The binder covers a surface of helices and loops on pimeloyl-[acyl-carrier protein] methyl ester esterase from Ectothiorhodospira, where nonpolar side chains lie between two arginines. It is a 76-residue minibinder that meets this surface mainly through its first helix, with further contacts from a loop at its C-terminus. All the structures described here, and every gain, loss or lack of effect, are estimated by computation rather than measured.

Target sequence: MQAGVLKTKSGKGGCPLVTLIHGWGLNAGVWDDLVPALQDAGPVRAVDLPGHGRLAGEGSLGELDEVADRVVAAAQAPDVDSPESDALTLIGWSLGALVAIRAASRHPDRVQKVILVAGTPRFVQGEGWPQAMRGPVLDAFAQGLAANYRTTLNRFLALQFHGLDNAQDALRGLRARLLSDPPAEQALHEGLDWLRHLDLRDELAALECPVHAILGEYDTLVPAGVGEQLRALRPDMKTPVIERAGHAPFLSRPQAFEETLRSLLHD

Starting binder sequence: GKEEVSKEDVLDLKFKVELAISIAERKGDKEAIELLKKLKEMLKEGKANELEGYFKVHSRDPRLYRSIFLDESIYQ

A model of the two together, with the target as the first chain:
Amino acid sequence: MQAGVLKTKSGKGGCPLVTLIHGWGLNAGVWDDLVPALQDAGPVRAVDLPGHGRLAGEGSLGELDEVADRVVAAAQAPDVDSPESDALTLIGWSLGALVAIRAASRHPDRVQKVILVAGTPRFVQGEGWPQAMRGPVLDAFAQGLAANYRTTLNRFLALQFHGLDNAQDALRGLRARLLSDPPAEQALHEGLDWLRHLDLRDELAALECPVHAILGEYDTLVPAGVGEQLRALRPDMKTPVIERAGHAPFLSRPQAFEETLRSLLHD
Amino acid sequence: GKEEVSKEDVLDLKFKVELAISIAERKGDKEAIELLKKLKEMLKEGKANELEGYFKVHSRDPRLYRSIFLDESIYQ
Repeated sequence: MQAGVLKTKSGKGGCPLVTLIHGWGLNAGVWDDLVPALQDAGPVRAVDLPGHGRLAGEGSLGELDEVADRVVAAAQAPDVDSPESDALTLIGWSLGALVAIRAASRHPDRVQKVILVAGTPRFVQGEGWPQAMRGPVLDAFAQGLAANYRTTLNRFLALQFHGLDNAQDALRGLRARLLSDPPAEQALHEGLDWLRHLDLRDELAALECPVHAILGEYDTLVPAGVGEQLRALRPDMKTPVIERAGHAPFLSRPQAFEETLRSLLHD
Repeated sequence: GKEEVSKEDVLDLKFKVELAISIAERKGDKEAIELLKKLKEMLKEGKANELEGYFKVHSRDPRLYRSIFLDESIYQ
């Protein structure tokens, strides 16, 4: 053995796989600009939820437990030339936050960190949970979706690009791609049902891994004030707020979001 | 006016008004809350076609107007 001359490969066995989970009505393509920005820090994958993106042909979203299990399995499915990773960092945006929480709860041996992006364990107001959407907001949205799901989806996507310059070629292209590949209608209804009725606060509090959140100052769907409520559930949770960001902080403030995300990934 | 608002547009107005109420309450904007609750009542009464006219008489908030009546969700 030649001592002192050999160098070990760095980061291969100690780099967790970052898995990006999109929100309601979108697909893995929402992460197209973020994925390459993060790849110098380790392996990164973006998944489509059932009934969304490349999985739209499945026709439905399904049960949360099964979706959570599939996301973990997809994140760990190695290709022939990629090293396996035993550790996952789940980054769940909006609806994807519910998937990330459930996945971490069901797979504590596999999930080593959870980061909620504009996400919360409970999207609707309740006793002790004032920093959330009022139920009538979701009820009105669901009525619109039932009446005409394409129009309602298009209007919702416009909200996600609020405050963004639609004249920027990259953002116009992203929105067009997302609109041209819509999710299955049934998956949209099932996703709203999750947002309306799920309460994962006890699961969040009980997670064995570190959990953090990145919130948008101007988020009209998940109020930035939820950060204080989250820290009451988990005092060690960091909940930075991205100044002037909306419900998609990685789109509205990409540099500030990336810097914040990298800090939480290192922590 | 005389022109009817489509059922889809009525539902969209309901969503935008409910969302605006949530924002106004977080901001403590009492004048906006009062106006928006009146708009909500008008929608329940089937007066969607009168909503914009009523808003223009009773509000000077262009960000709220654009958020409700245009697809420019900029009321913050």

Residues numbered up to 76 belong to the binder, and those numbered above 130 to the target. Each variant is compared with the working design, the best found up to that point.

## Isoleucine 23 to valine

Changing isoleucine 23 to valine, in the first helix, is predicted to be helpful. Both side chains rest against the target's Thr220, so the contact survives the loss of one carbon. Nearby, Ser22 now touches Arg134. The smaller residue may let the helix settle differently, although the contacts give no firm explanation. Val23 enters the working design.

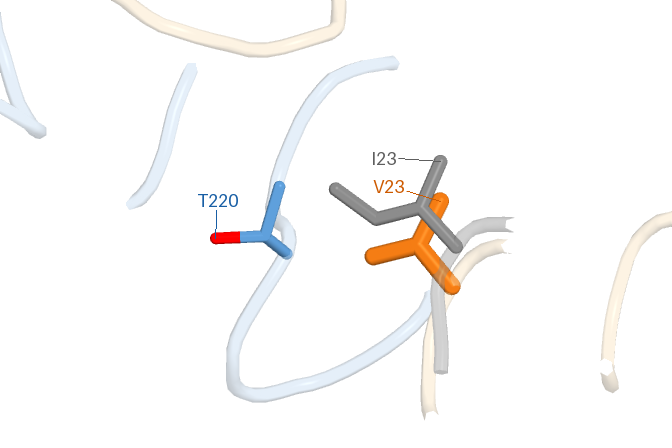
Isoleucine 23 to valine beside Thr220, with the old side chain in gray, the new one in orange and target residues in blue. In every panel, a dashed line is a polar contact in that particular model; a bond that most other predictions lack is treated as absent in the text.

## Aspartate 12 to phenylalanine

The replacement of aspartate 12 by phenylalanine is predicted to be helpful. Asp12, in the first helix, forms a salt bridge with the target's Arg155. Phe12 gives that up but lies against both Arg155 and Phe156, while the binder's Asp71 gains a bridge to the arginine. An aromatic ring can pack against arginine as well as against another ring, which probably suits this site. Phe12 is kept.

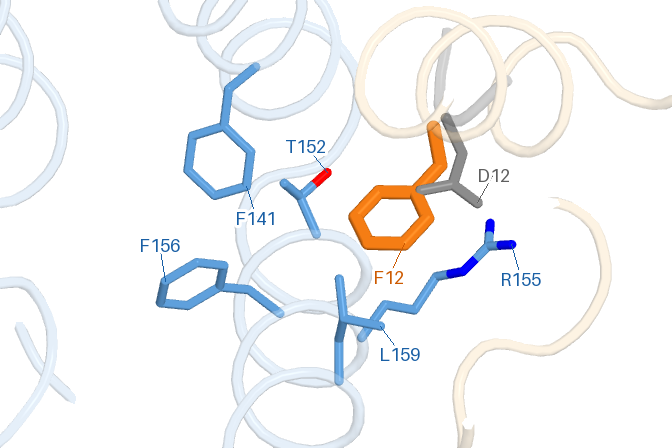
Aspartate 12 to phenylalanine, with target residues Phe141, Arg155 and Phe156.

## Serine 73 to proline

In the C-terminal loop, changing serine 73 to proline is predicted to be very harmful. Ser73 only grazes the target's Leu159. Pro73 meets His162 instead, and Arg26 loses contact with Gln131. Proline restricts the backbone and lacks an amide hydrogen, so it may force an unfavorable loop shape. Serine stays.

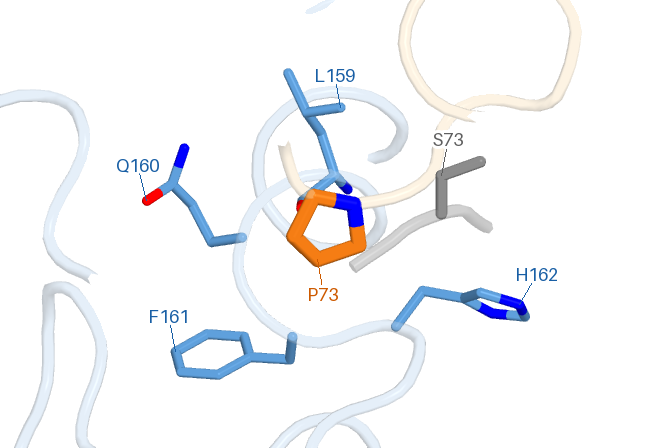
Serine 73 to proline near target Leu159 and His162, with the old binder laid onto the new pose.

## Leucine 19 to threonine

A variant changing leucine 19 to threonine is predicted to be very harmful. From the first helix, Leu19 reaches the target's Val137, Thr220 and Leu221. With threonine, no reliable bound arrangement emerges, so new contacts cannot be assigned. A short, polar side chain presumably fills this largely nonpolar site poorly. Leucine is retained.

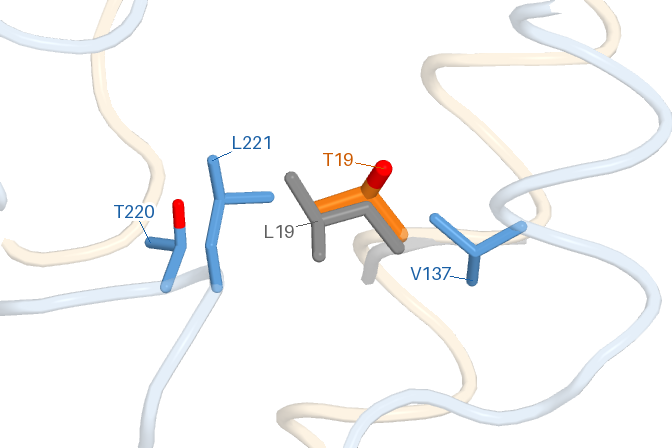
Leucine 19 to threonine, with target residues Val137, Thr220 and Leu221.

## Leucine 19 to tyrosine

Changing leucine 19 to tyrosine is also predicted to be very harmful. Again the placement of the binder becomes uncertain. The long, rigid ring and its hydroxyl may not fit where leucine lies among Val137, Thr220 and Leu221, suggesting that extra bulk cannot substitute for shape. The variant is dropped.

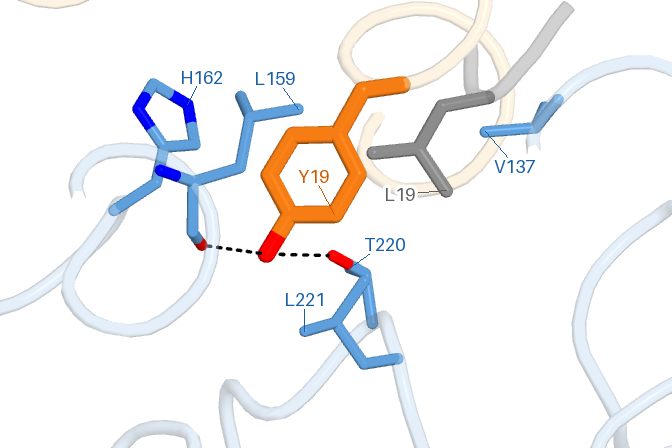
Leucine 19 to tyrosine, with target residues including Val137, Thr220 and Leu221.

## Glutamate 18 to tryptophan

The change from glutamate 18 to tryptophan, in the first helix, is predicted to be very harmful. Glu18 lies against the target's Pro136 and Val137, whereas the variant yields no dependable model of the complex. Tryptophan may be too bulky here, and it removes a negative charge near Arg134. Glu18 remains.

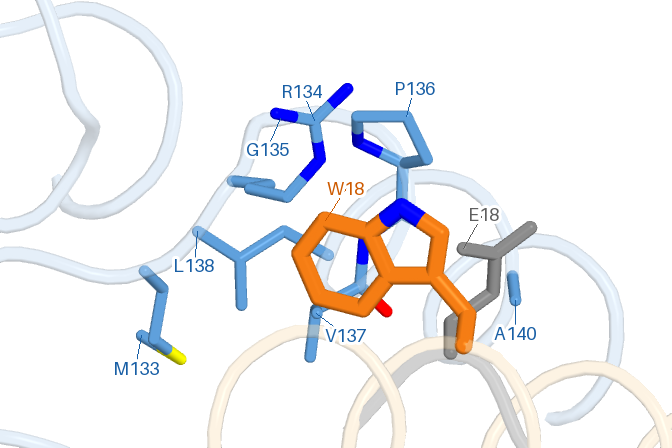
Glutamate 18 to tryptophan near target Arg134, Pro136 and Val137, with the variant laid onto the earlier design's pose.

## Glutamate 25 to lysine

Reversing a charge in the first helix, glutamate 25 to lysine, is predicted to be harmful. A salt bridge with the target's Arg134 gives way to two neighboring positive charges, and repulsion is the likely cost. Glu18 gains a backbone hydrogen bond with Arg134, but Leu19 loses Leu221 and Arg26 loses Gln131. The working design keeps glutamate.

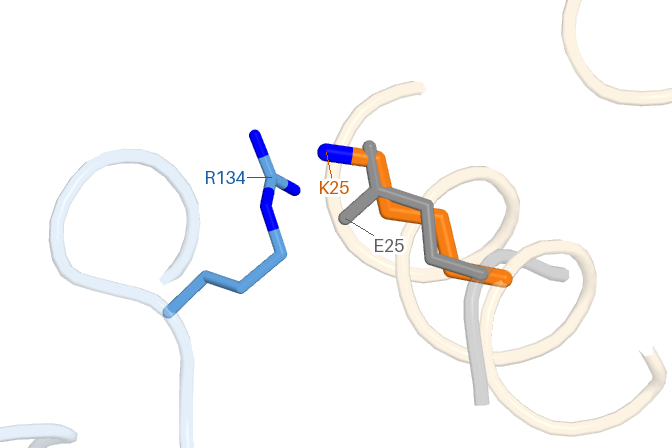
Glutamate 25 to lysine beside target Arg134.

## Phenylalanine 12 to arginine

Changing phenylalanine 12 to arginine is predicted to be very harmful. Arg12 still touches the target's Arg155, but brings a like charge to it and no longer reaches Phe156. Phe15 also loses Ala140, and Leu19 loses Leu221. Repulsion and poorer packing probably outweigh the relief of Lys16 no longer lying near Arg155. Phe12 stays.

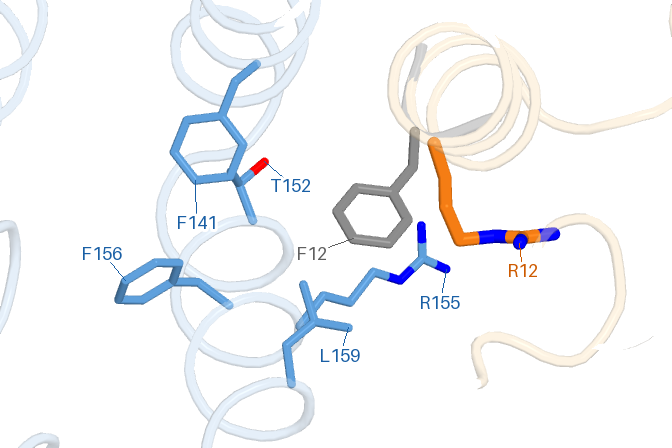
Phenylalanine 12 to arginine, with target residues Phe141, Arg155 and Phe156.

## Glutamate 72 to isoleucine

The loop replacement glutamate 72 to isoleucine is predicted to be harmless, leaving the design about level. Either side chain rests on the target's His162, so this contact seems not to need a charge. With no clear advantage, isoleucine is not adopted.

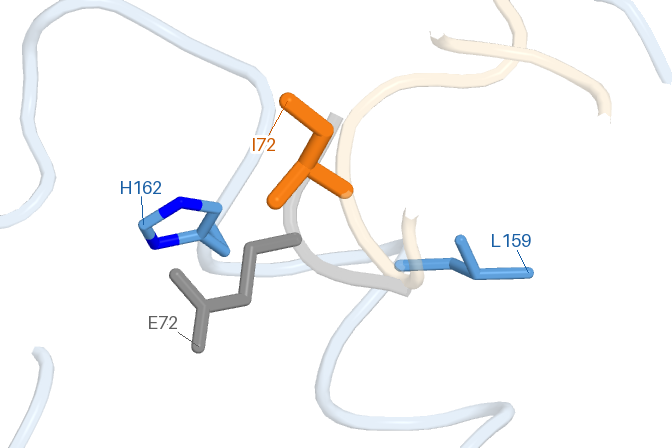
Glutamate 72 to isoleucine, with target residues Leu159 and His162.

## Leucine 11 to lysine

Changing leucine 11 to lysine, early in the first helix, is predicted to be harmful. Lysine keeps leucine's contacts with the target's Gln143 and Gly144 and adds Ala147, while Phe12 gains Thr152. The added contacts do not explain the decline; one possibility is the cost of partly burying a charge without an acidic partner. Leu11 is kept.

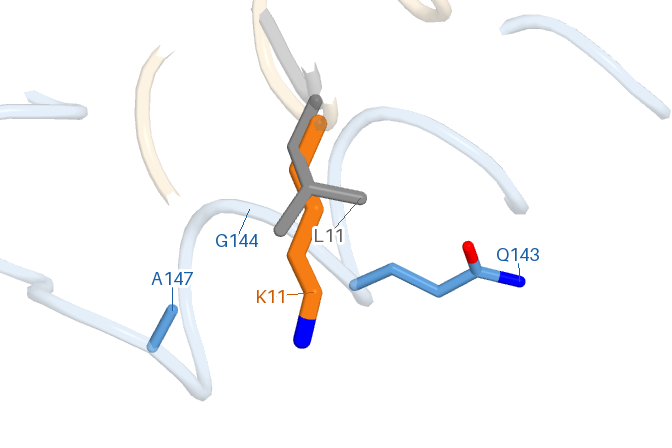
Leucine 11 to lysine, with target residues Gln143, Gly144 and Ala147.

## Phenylalanine 12 to tyrosine

Adding a hydroxyl, phenylalanine 12 to tyrosine, is predicted to be harmless but brings no clear gain. The ring stays on the target's Arg155 and loses Phe156. Asp71 loses its bridge to Arg155, while Glu8 gains a backbone hydrogen bond with that arginine and Lys16 no longer sits close to it. These shifts may cancel, with the aromatic contact on Arg155 common to both designs. Phenylalanine remains.

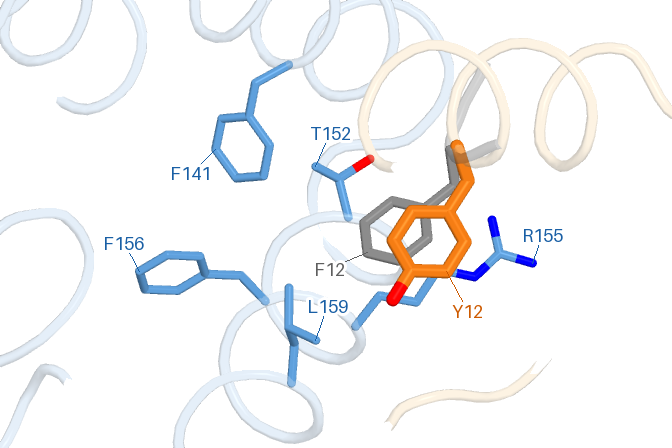
Phenylalanine 12 to tyrosine, with target residues Phe141, Arg155 and Phe156.

## Serine 22 to aspartate

In the first helix, changing serine 22 to aspartate is predicted to be helpful. Serine simply touches the target's Arg134. Aspartate keeps that contact and adds both a salt bridge and a hydrogen bond to the arginine's backbone. Glu18 also gains a backbone hydrogen bond with Arg134. Together these apparently outweigh the loss of Glu25's salt bridge and of Arg26's contact with Gln131. Asp22 joins the working design.

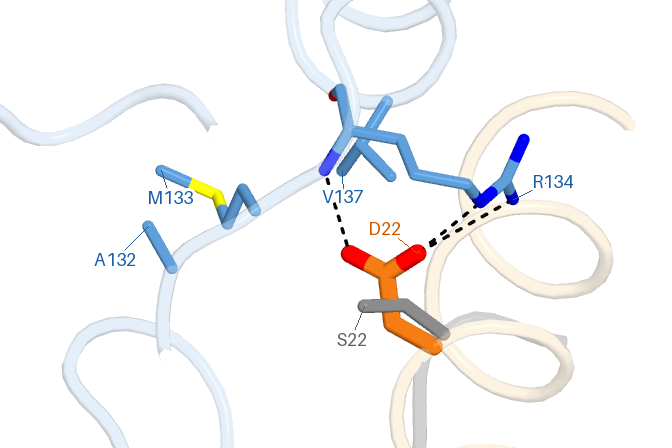
Serine 22 to aspartate, with target residues Ala132, Met133, Arg134 and Val137.

## Glutamate 18 to methionine

The replacement of glutamate 18 by methionine is predicted to be harmful. Methionine preserves packing against the target's Pro136 and Val137, but loses the salt bridge and backbone hydrogen bond that Glu18 now makes with Arg134. Ile21 also leaves Arg134. New contacts, Lys14 with Ala140 and a hydrogen bond from Glu72 to His162, evidently do not compensate. As with tryptophan, losing the acid seems costly, and Glu18 stays.

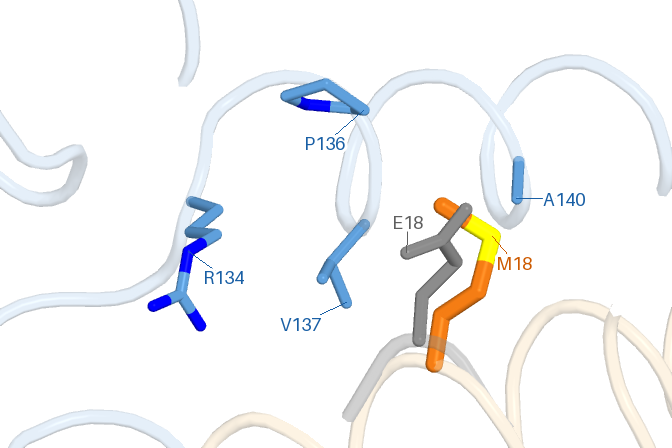
Glutamate 18 to methionine, with target residues Arg134, Pro136, Val137 and Ala140.

## Aspartate 9 to glutamate

Lengthening aspartate 9 to glutamate, early in the first helix, is predicted to be harmless, with essentially no change. Both acids form a salt bridge with the target's Arg155, whose flexible side chain can presumably accommodate either length. The working design keeps aspartate.

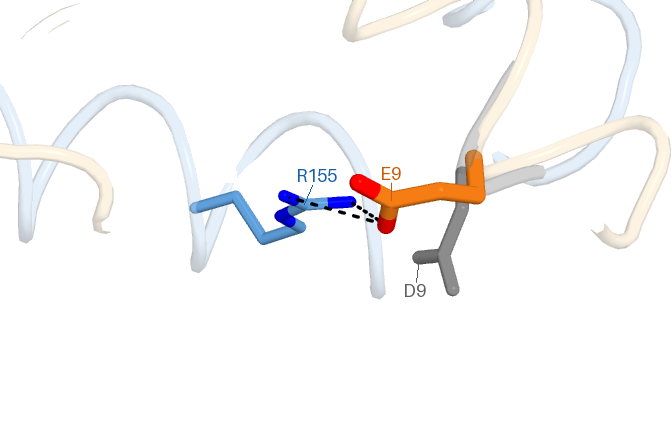
Aspartate 9 to glutamate beside target Arg155.

## Leucine 19 to valine

Changing leucine 19 to valine is predicted to be harmful. Valine touches the target's Thr220 but no longer reaches Val137 or Leu221, and the return of Glu25's bridge to Arg134 does not make up the difference. The penalty is smaller than with threonine or tyrosine, suggesting that this site prefers both an aliphatic side chain and leucine's reach. Leu19 is retained.

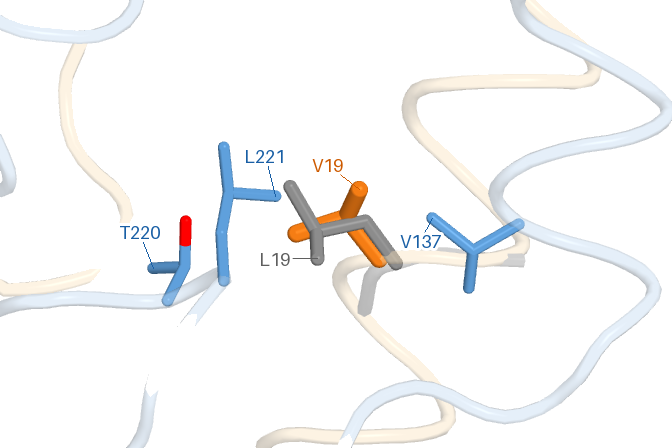
Leucine 19 to valine, with target residues Val137, Thr220 and Leu221.

## What the target wants

The best design carries three replacements: isoleucine 23 to valine, aspartate 12 to phenylalanine and serine 22 to aspartate. It is predicted to be much better than the starting binder, and its interface is modelled with confidence.

Final binder sequence: GKEEVSKEDVLFLKFKVELAIDVAERKGDKEAIELLKKLKEMLKEGKANELEGYFKVHSRDPRLYRSIFLDESIYQ

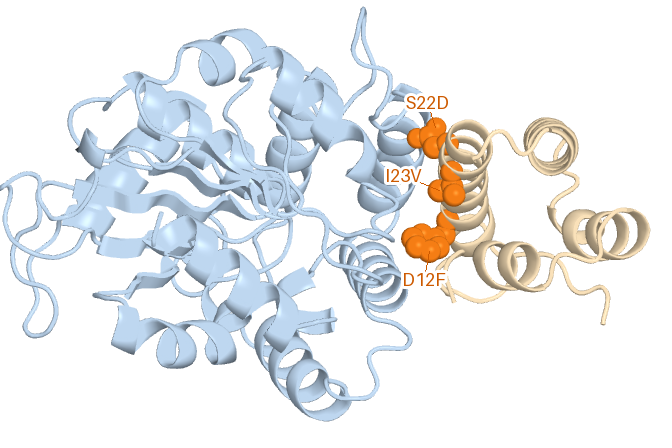
The final complex, with the target in pale blue, the binder in pale orange and side chains that differ from the start as orange spheres.

The predictions favor a first helix with a nonpolar center and acids toward either end. Position 12 suits phenylalanine or tyrosine against the target's Arg155. Phe15, never varied, covers Val137, Ala140 and Phe141. Position 19 favors leucine, spanning Val137, Thr220 and Leu221, while valine serves at 23 and leucine is preferred to lysine at 11. Glu18 and Asp22 engage the target's Arg134, and either acid at position 9 pairs with Arg155. In the loop, position 72 tolerates glutamate or isoleucine.

The same predictions argue against positive charges facing the two arginines at positions 12 and 25, shorter or bulkier residues at 19, nonpolar substitutes for Glu18, and proline at 73.